# Designing a minibinder against a bacterial DUF86 protein

A phenylalanine sits in a loop of this bacterial DUF86 domain-containing protein, beside a tyrosine and near helices rich in charged side chains. This site is the target of a 75-residue helical minibinder. None of the binders here was made or tested, so every structure and binding effect is a prediction.

Target sequence, possibly one domain of the protein: MFRSNEALFKHIFDEIAFLETEIANMTKEMFLKDEKTQRAFARSIEIIGEAVKNISNDVTAKYSEIPWRNIAGMRDKLIHGYFSIDYEIVWDVAKNIIPKFKSQLTRIMEKEK

Starting binder: SDEIERELAELREKFPNAEESDIRDYYVFRRQIKRARKVLAQAAREGNEEMYREVLADLREAQENLEEAKRRVEQ

The predicted pose of the binder on its target:
Amino acid sequence: MFRSNEALFKHIFDEIAFLETEIANMTKEMFLKDEKTQRAFARSIEIIGEAVKNISNDVTAKYSEIPWRNIAGMRDKLIHGYFSIDYEIVWDVAKNIIPKFKSQLTRIMEKEK
Amino acid sequence: SDEIERELAELREKFPNAEESDIRDYYVFRRQIKRARKVLAQAAREGNEEMYREVLADLREAQENLEEAKRRVEQ
């Protein structure tokens, strides 16, 4: 059950750690002018969303208070062909959504020890 | 206050029983539609037929996603 998702959780926490490291001492204004960091954040959010799509139903059903569907759908909200990436939303997700999700996941990891 | 937070607050007021994650989805798809319309108008002015066609498809997908998100916030 829980162990089958270990690789997915590892990928998620790795990307969250990257986002946390990069966002430290960064302002929104700095982010919106930094194309390299913008692309890296969008990629990390995409990886998180894809990993969440693959978390088993028994885990997502057990912890249904976590908005798994909304997190899994983040890629579709951010990345479209000629429709340029909305980096204001990328910043909002990294700053306001990801920390809450990290806290929820950390609590699950502690419960499942 | 940040414009995103202002608009989210207005949506929370309009849909007081909706889950926060559904409010954010609704907002994001509405925002996608606004952005797509601007790019569509630009592609038309520039005669960029490929860009116009691709953005129009993205706009229609965003409209479908918005209708689904609207149903969730209204339930």

The binder's second helix supplies most of the starting contacts. Its D22 and D25 pair with target R69, D25 also pairs with target K77, and its arginines face target D86, E88 and D92. Binder A36 and D58 touch the loop phenylalanine, target F83.

Each trial alters the current lead, meaning the best design so far, and is compared with it. Replacements are always in the binder.

## Trial 1

What does R24Q, in the second helix, do to the starting design?

Result: The modelled interaction gets weaker, and the starting design stays. Binder R24 forms a salt bridge with target D92 and rests against target I97. The shorter, neutral glutamine gives up both for a hydrogen bond to target N70, while binder S21 loses its side-chain bond to N70. Reaching D92 and I97 seems worth more than the new bond.

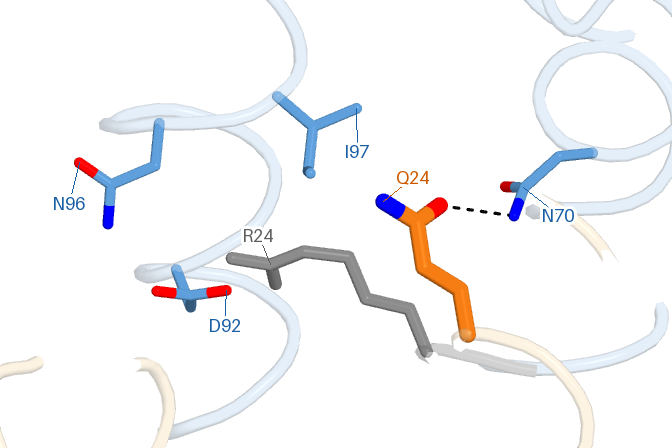
R24Q is shown near target N70, D92 and I97, with the old side chain gray, the new one orange and target residues blue. Only one of the repeated predictions is pictured each time, with dashes for its possible hydrogen bonds; only those that persist from model to model count as bonds in the text.

## Trial 2

How does the second helix fare with F29L and R35L?

Result: The pair is predicted to be harmful and is dropped. Leucine at 29 still touches target K77. Leucine at 35 lies against target S84 and D86, but cannot reproduce arginine's salt bridge to D86 or its hydrogen bonds to the loop backbone. Losing those polar links may matter, though the smaller side chain at 29 could also be responsible.

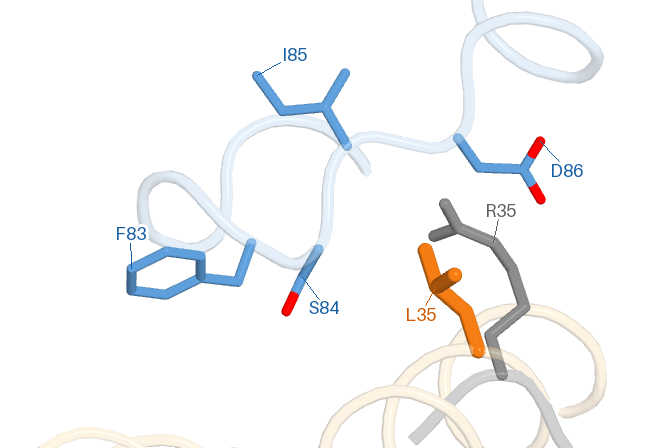
R35L is shown with target F83, S84, I85 and D86.

## Trial 3

What happens when E61F and R72Y put aromatic rings on the third helix?

Result: The design scores above the current lead and replaces it. Binder E61 only grazes target H80, whereas F61 sits against both H80 and target D76. Tyrosine at 72 keeps the contact with target R69 without setting one positive charge beside another. Added packing and relief of repulsion are both plausible causes, and this trial cannot separate them.

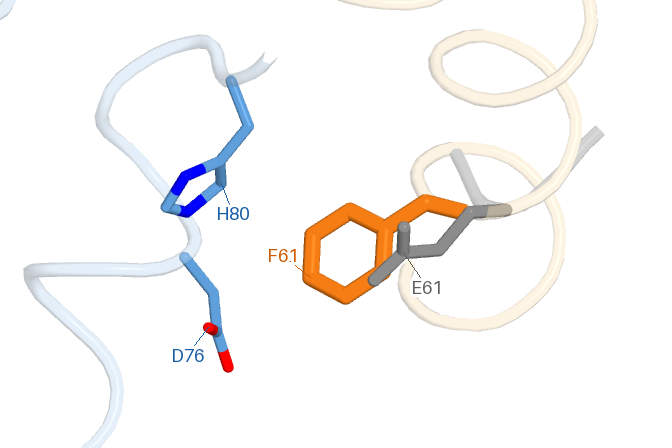
E61F is shown with target D76 and H80.

## Trial 4

What is the effect of S21N and R31F, both in the second helix?

Result: The modelled interaction gets much weaker, so neither is kept. Asparagine at 21 still touches target P67 and N70, but the hydrogen bond from its backbone to N70 disappears. Phenylalanine at 31 trades a salt bridge with target D86 and contact with target I89 for simple packing against D86. An uncharged ring is probably a poor partner for that carboxylate, although either replacement could be costly.

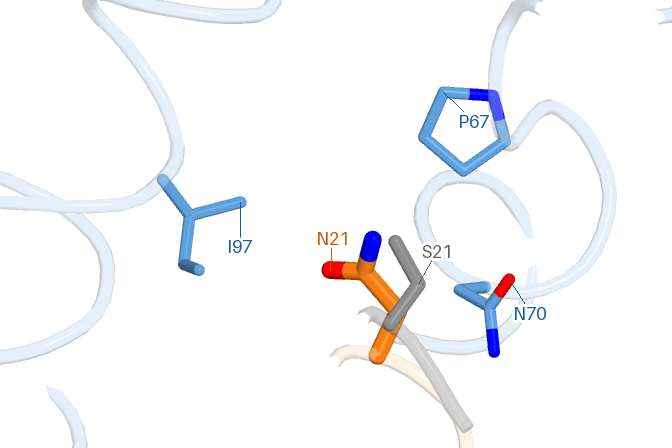
S21N is shown with target P67, N70 and I97.

## Trial 5

How does S21L perform alongside D58Q in the third helix?

Result: The design scores about level with the current lead, which stays. Leucine at 21 loses the backbone hydrogen bond to target N70 but extends to target I97. Glutamine at 58 settles against target H80 and G81, which the aspartate only brushes. Binder V55 loses contact with target F83, so gains and losses may cancel.

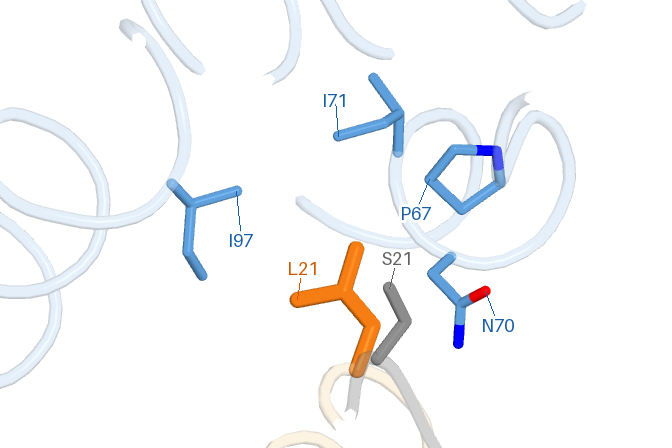
S21L is shown with target P67, N70, I71 and I97.

## Trial 6

What follows from Y27L and V39Q in the second helix?

Result: The pair is predicted to be harmless but no improvement, and is set aside. Binder Y27 has only a faint contact with target I89, and leucine makes no lasting contact. Glutamine at 39 keeps valine's packing against target F83 and adds a hydrogen bond to its backbone. Losses elsewhere, including the salt bridge from binder R35 to target D86, may offset that bond.

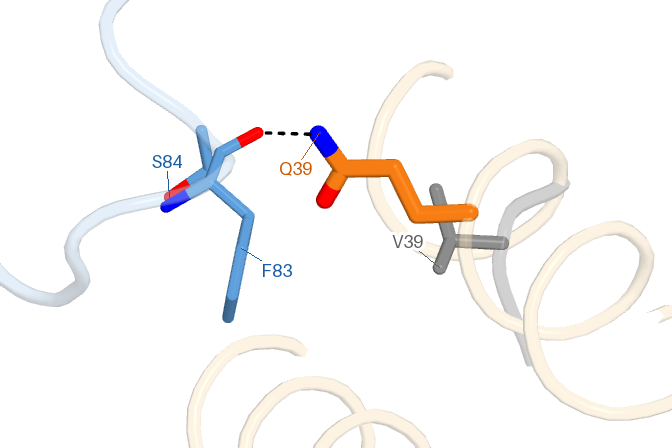
V39Q is shown with target F83 and S84.

## Trial 7

What do R35Q in the second helix and E54Y in the third do together?

Result: The modelled interaction is essentially unchanged, and the current lead stands. Glutamine at 35 swaps the salt bridge to target D86 for a hydrogen bond. Tyrosine at 54 touches target Y82, as glutamate does. Compared with the leucine of trial 2, this suggests that a neutral polar group can serve at 35, though the accompanying replacements differ.

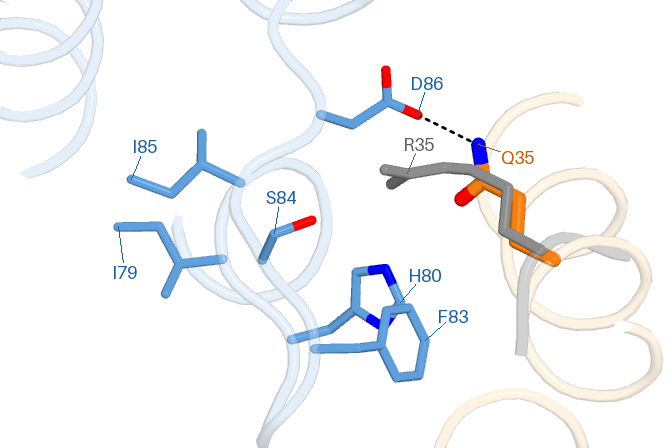
R35Q is shown with target F83, S84, I85 and D86.

## Trial 8

How does the binder respond to I4F, in the first helix, with S21T?

Result: By the model, it is about as likely to bind as before, and neither replacement is adopted. Phenylalanine at 4 lies against target E88, I89 and D92, which isoleucine scarcely reaches. Threonine at 21 still touches target P67 and N70, bonding to N70 through its side chain instead of its backbone. Binder R31 loses contact with target I89, and the extra packing brings no net gain.

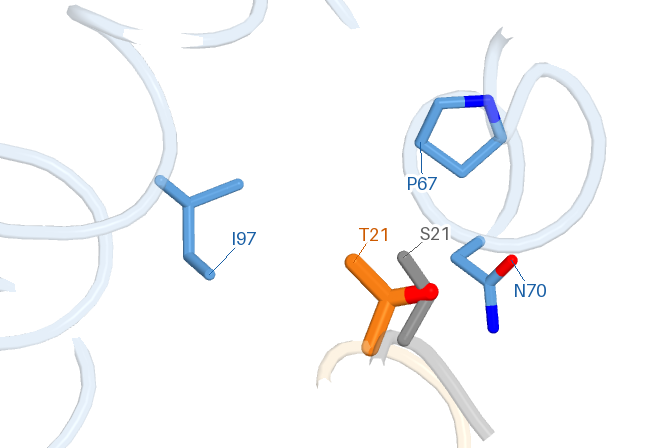
S21T is shown with target P67, N70 and I97.

## Trial 9

What comes of combining I4M with Y72F?

Result: The score holds roughly steady, as does the current lead. Methionine at 4 turns a glancing contact with target D92 into a firmer one. Phenylalanine at 72 rests against target R69 just as tyrosine does, suggesting that the hydroxyl is dispensable. Position 4 appears to accept several hydrophobic shapes.

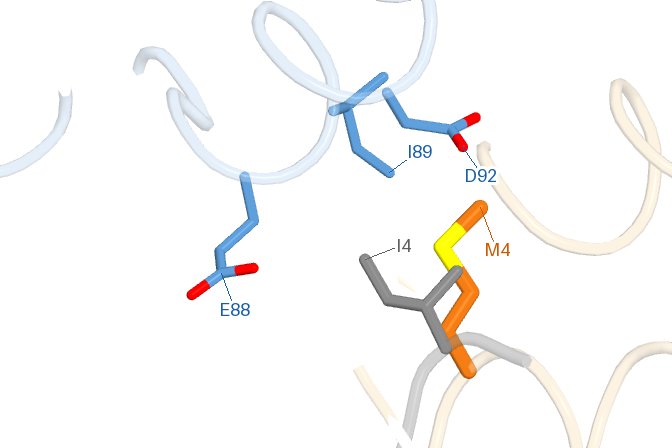
I4M is shown with target E88, I89 and D92.

## Trial 10

What does I4D do on its own?

Result: This replacement is predicted to be harmful and is discarded. In place of isoleucine's light contacts, aspartate brings a negative charge close to target E88. Repulsion from this acidic patch is the likely cause. Binder R24 also loses its contact with target I97, and a new salt bridge from binder R31 to E88 does not compensate.

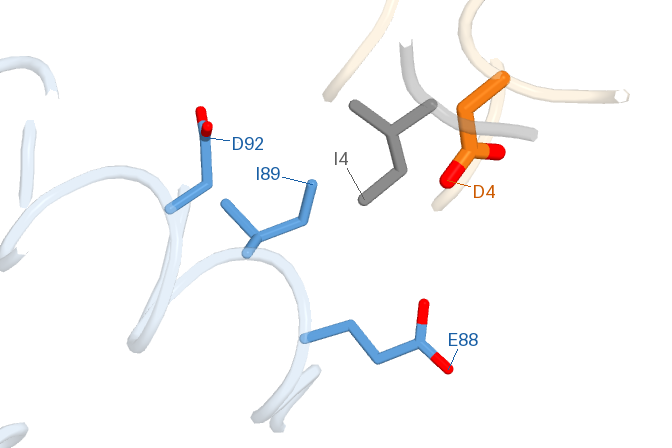
I4D is shown with target E88, I89 and D92.

## Trial 11

How does I4R fare together with R24T?

Result: The design scores far below the current lead and goes no further. Arginine at 4 gains a salt bridge to target D92 and touches target N96. Threonine at 24 keeps contact with target I97 but loses its own link to D92, and binder R35 loses its bridge to target D86. Supplying D92 with a partner from position 4 may not make up for shortening 24, although I4R could itself be harmful.

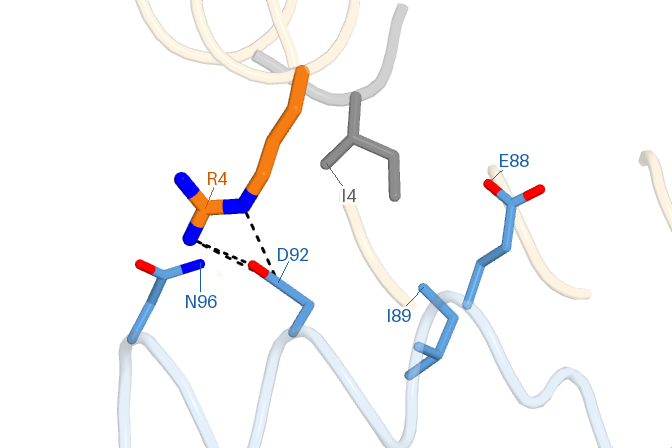
I4R is shown with target E88, I89, D92 and N96.

## Trial 12

What is the outcome of S21Q with N65T in the third helix?

Result: The binder is less likely to bind, by the model, so both are dropped. Glutamine at 21 retains serine's packing against target P67 and N70 and the backbone bond to N70. Threonine at 65 loses only asparagine's marginal contact with target D76. These small contact changes do not explain the decline.

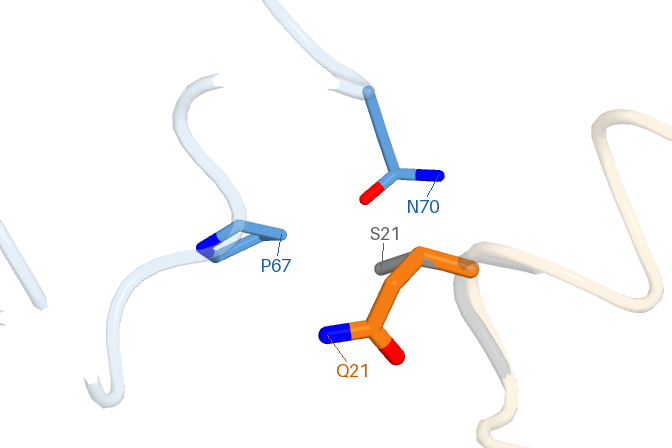
S21Q is shown with target P67 and N70.

## Trial 13

What changes with Y27F and V39I?

Result: The modelled interaction stays about as strong, and the current lead is retained. Phenylalanine at 27 makes fuller contact with target I89 than tyrosine does, while isoleucine at 39 largely loses valine's contact with target F83. As in trial 6, these two positions seem tolerant of change.

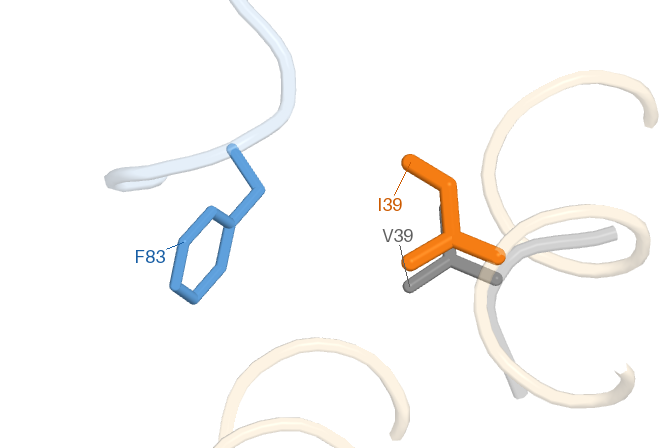
V39I is shown with target F83.

## Trial 14

How do R31K and E54R affect the design?

Result: It scores below the current lead, and neither is carried forward. Lysine at 31 preserves the salt bridge to target D86 and the contact with target I89. Arginine at 54 touches target F83 instead of Y82, while binder V39 loses F83 and binder Q32 loses a hydrogen bond to the backbone of target D76. The cost may lie in this rearrangement, but lysine cannot be ruled out.

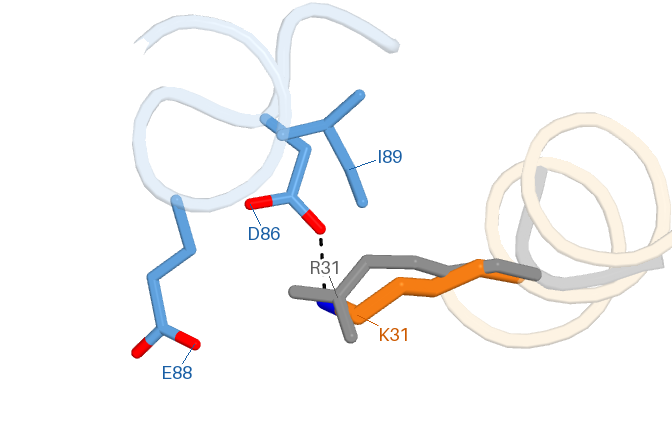
R31K is shown with target D86, E88 and I89.

## Trial 15

What happens with S21A and N65K?

Result: By the model, the design is more likely to bind, and it becomes the current lead. Alanine at 21 keeps the packing against target P67 and N70, and the bond to N70 survives because it comes from the backbone. Lysine at 65 reaches target D76, which asparagine barely meets, and forms a salt bridge. That charge pair is an attractive explanation, though neither replacement is tried alone.

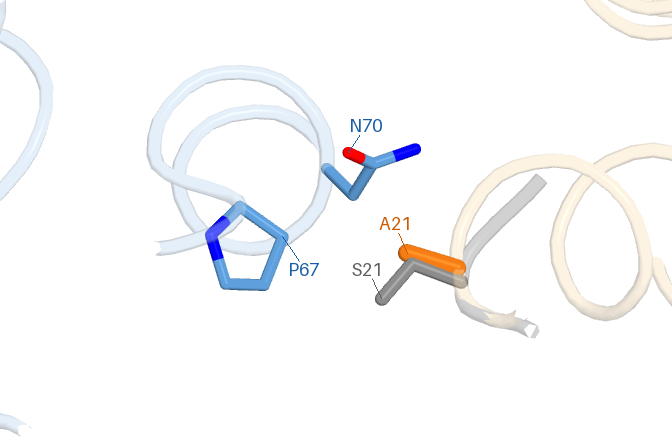
S21A is shown with target P67 and N70.

## Trial 16

What do F29N in the second helix and E68D in the third bring?

Result: The modelled interaction gets weaker, and the pair is rejected. Binder F29 lies against target D76 and K77, whereas asparagine hardly reaches K77. Aspartate at 68 loses a faint contact with target R69. Binder K65 and Q32 also lose their bonds to D76, so the ring at 29 may support a wider network, although E68D could contribute to the loss.

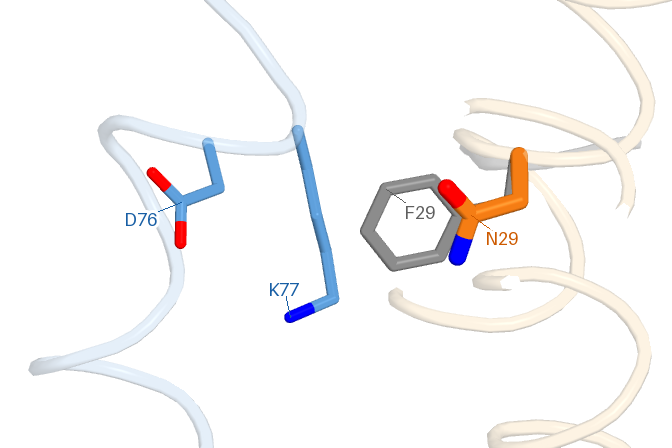
F29N is shown with target D76 and K77.

## Trial 17

What does R24Y do on its own?

Result: The replacement is predicted to be helpful, giving a new current lead. Tyrosine exchanges arginine's salt bridge with target D92 for a hydrogen bond, keeps contact with target I97, and adds packing against target D92 and V93. Set beside glutamine and threonine, this suggests that position 24 needs a long side chain that serves both the carboxylate and the hydrophobic patch. A positive charge appears unnecessary.

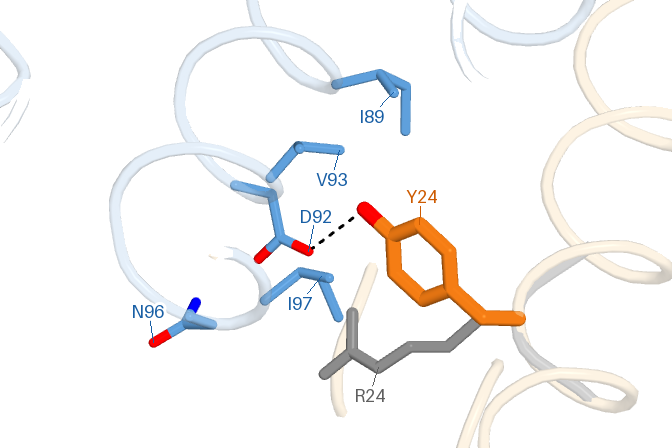
R24Y is shown with target D92, V93 and I97.

## What this target wants from a binder

The best design comes from trial 17 and carries S21A, R24Y, E61F, N65K and R72Y. It scores far above the start, and its interface is predicted with confidence.

Final binder: SDEIERELAELREKFPNAEEADIYDYYVFRRQIKRARKVLAQAAREGNEEMYREVLADLRFAQEKLEEAKRYVEQ

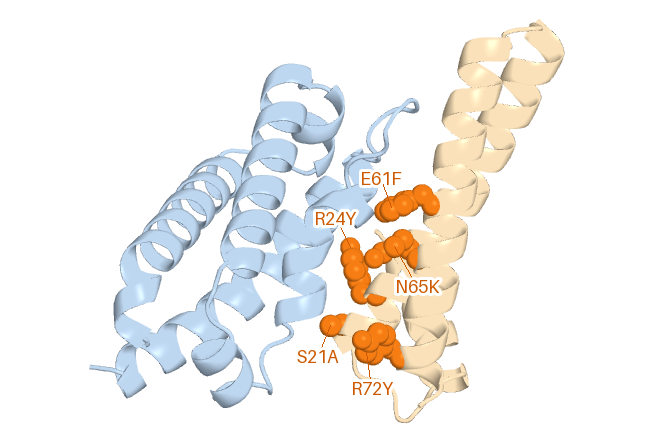
The final complex shows the target in pale blue and the binder in pale orange, with side chains that differ from the start as orange spheres.

The predictions favor a second helix that matches the target's charges. Binder D22 and D25, never varied here, pair with target R69, and D25 also with target K77. Binder R31 and R35 meet target D86, with glutamine apparently tolerated at 35. Binder Q32 bonds to the target backbone, and F29 covers target D76 and K77. At 24, the clearest preference is tyrosine, which bonds to target D92 while lying against target V93 and I97. Alanine suffices at 21.

On the third helix, the predictions favor phenylalanine at 61 and lysine at 65 beside target D76, and an aromatic ring at 72 against target R69, although each arrives as part of a pair. Binder M51, E54, V55 and D58, with A36 from the second helix, cover target Y82 and F83.

The predictions most clearly disfavor aspartate at 4, near target E88, and glutamine at 24. Paired trials also caution against threonine at 24, smaller side chains at 29 and replacing R31. Extra hydrophobic contact at 4 or 27 brings no predicted gain in the combinations tried.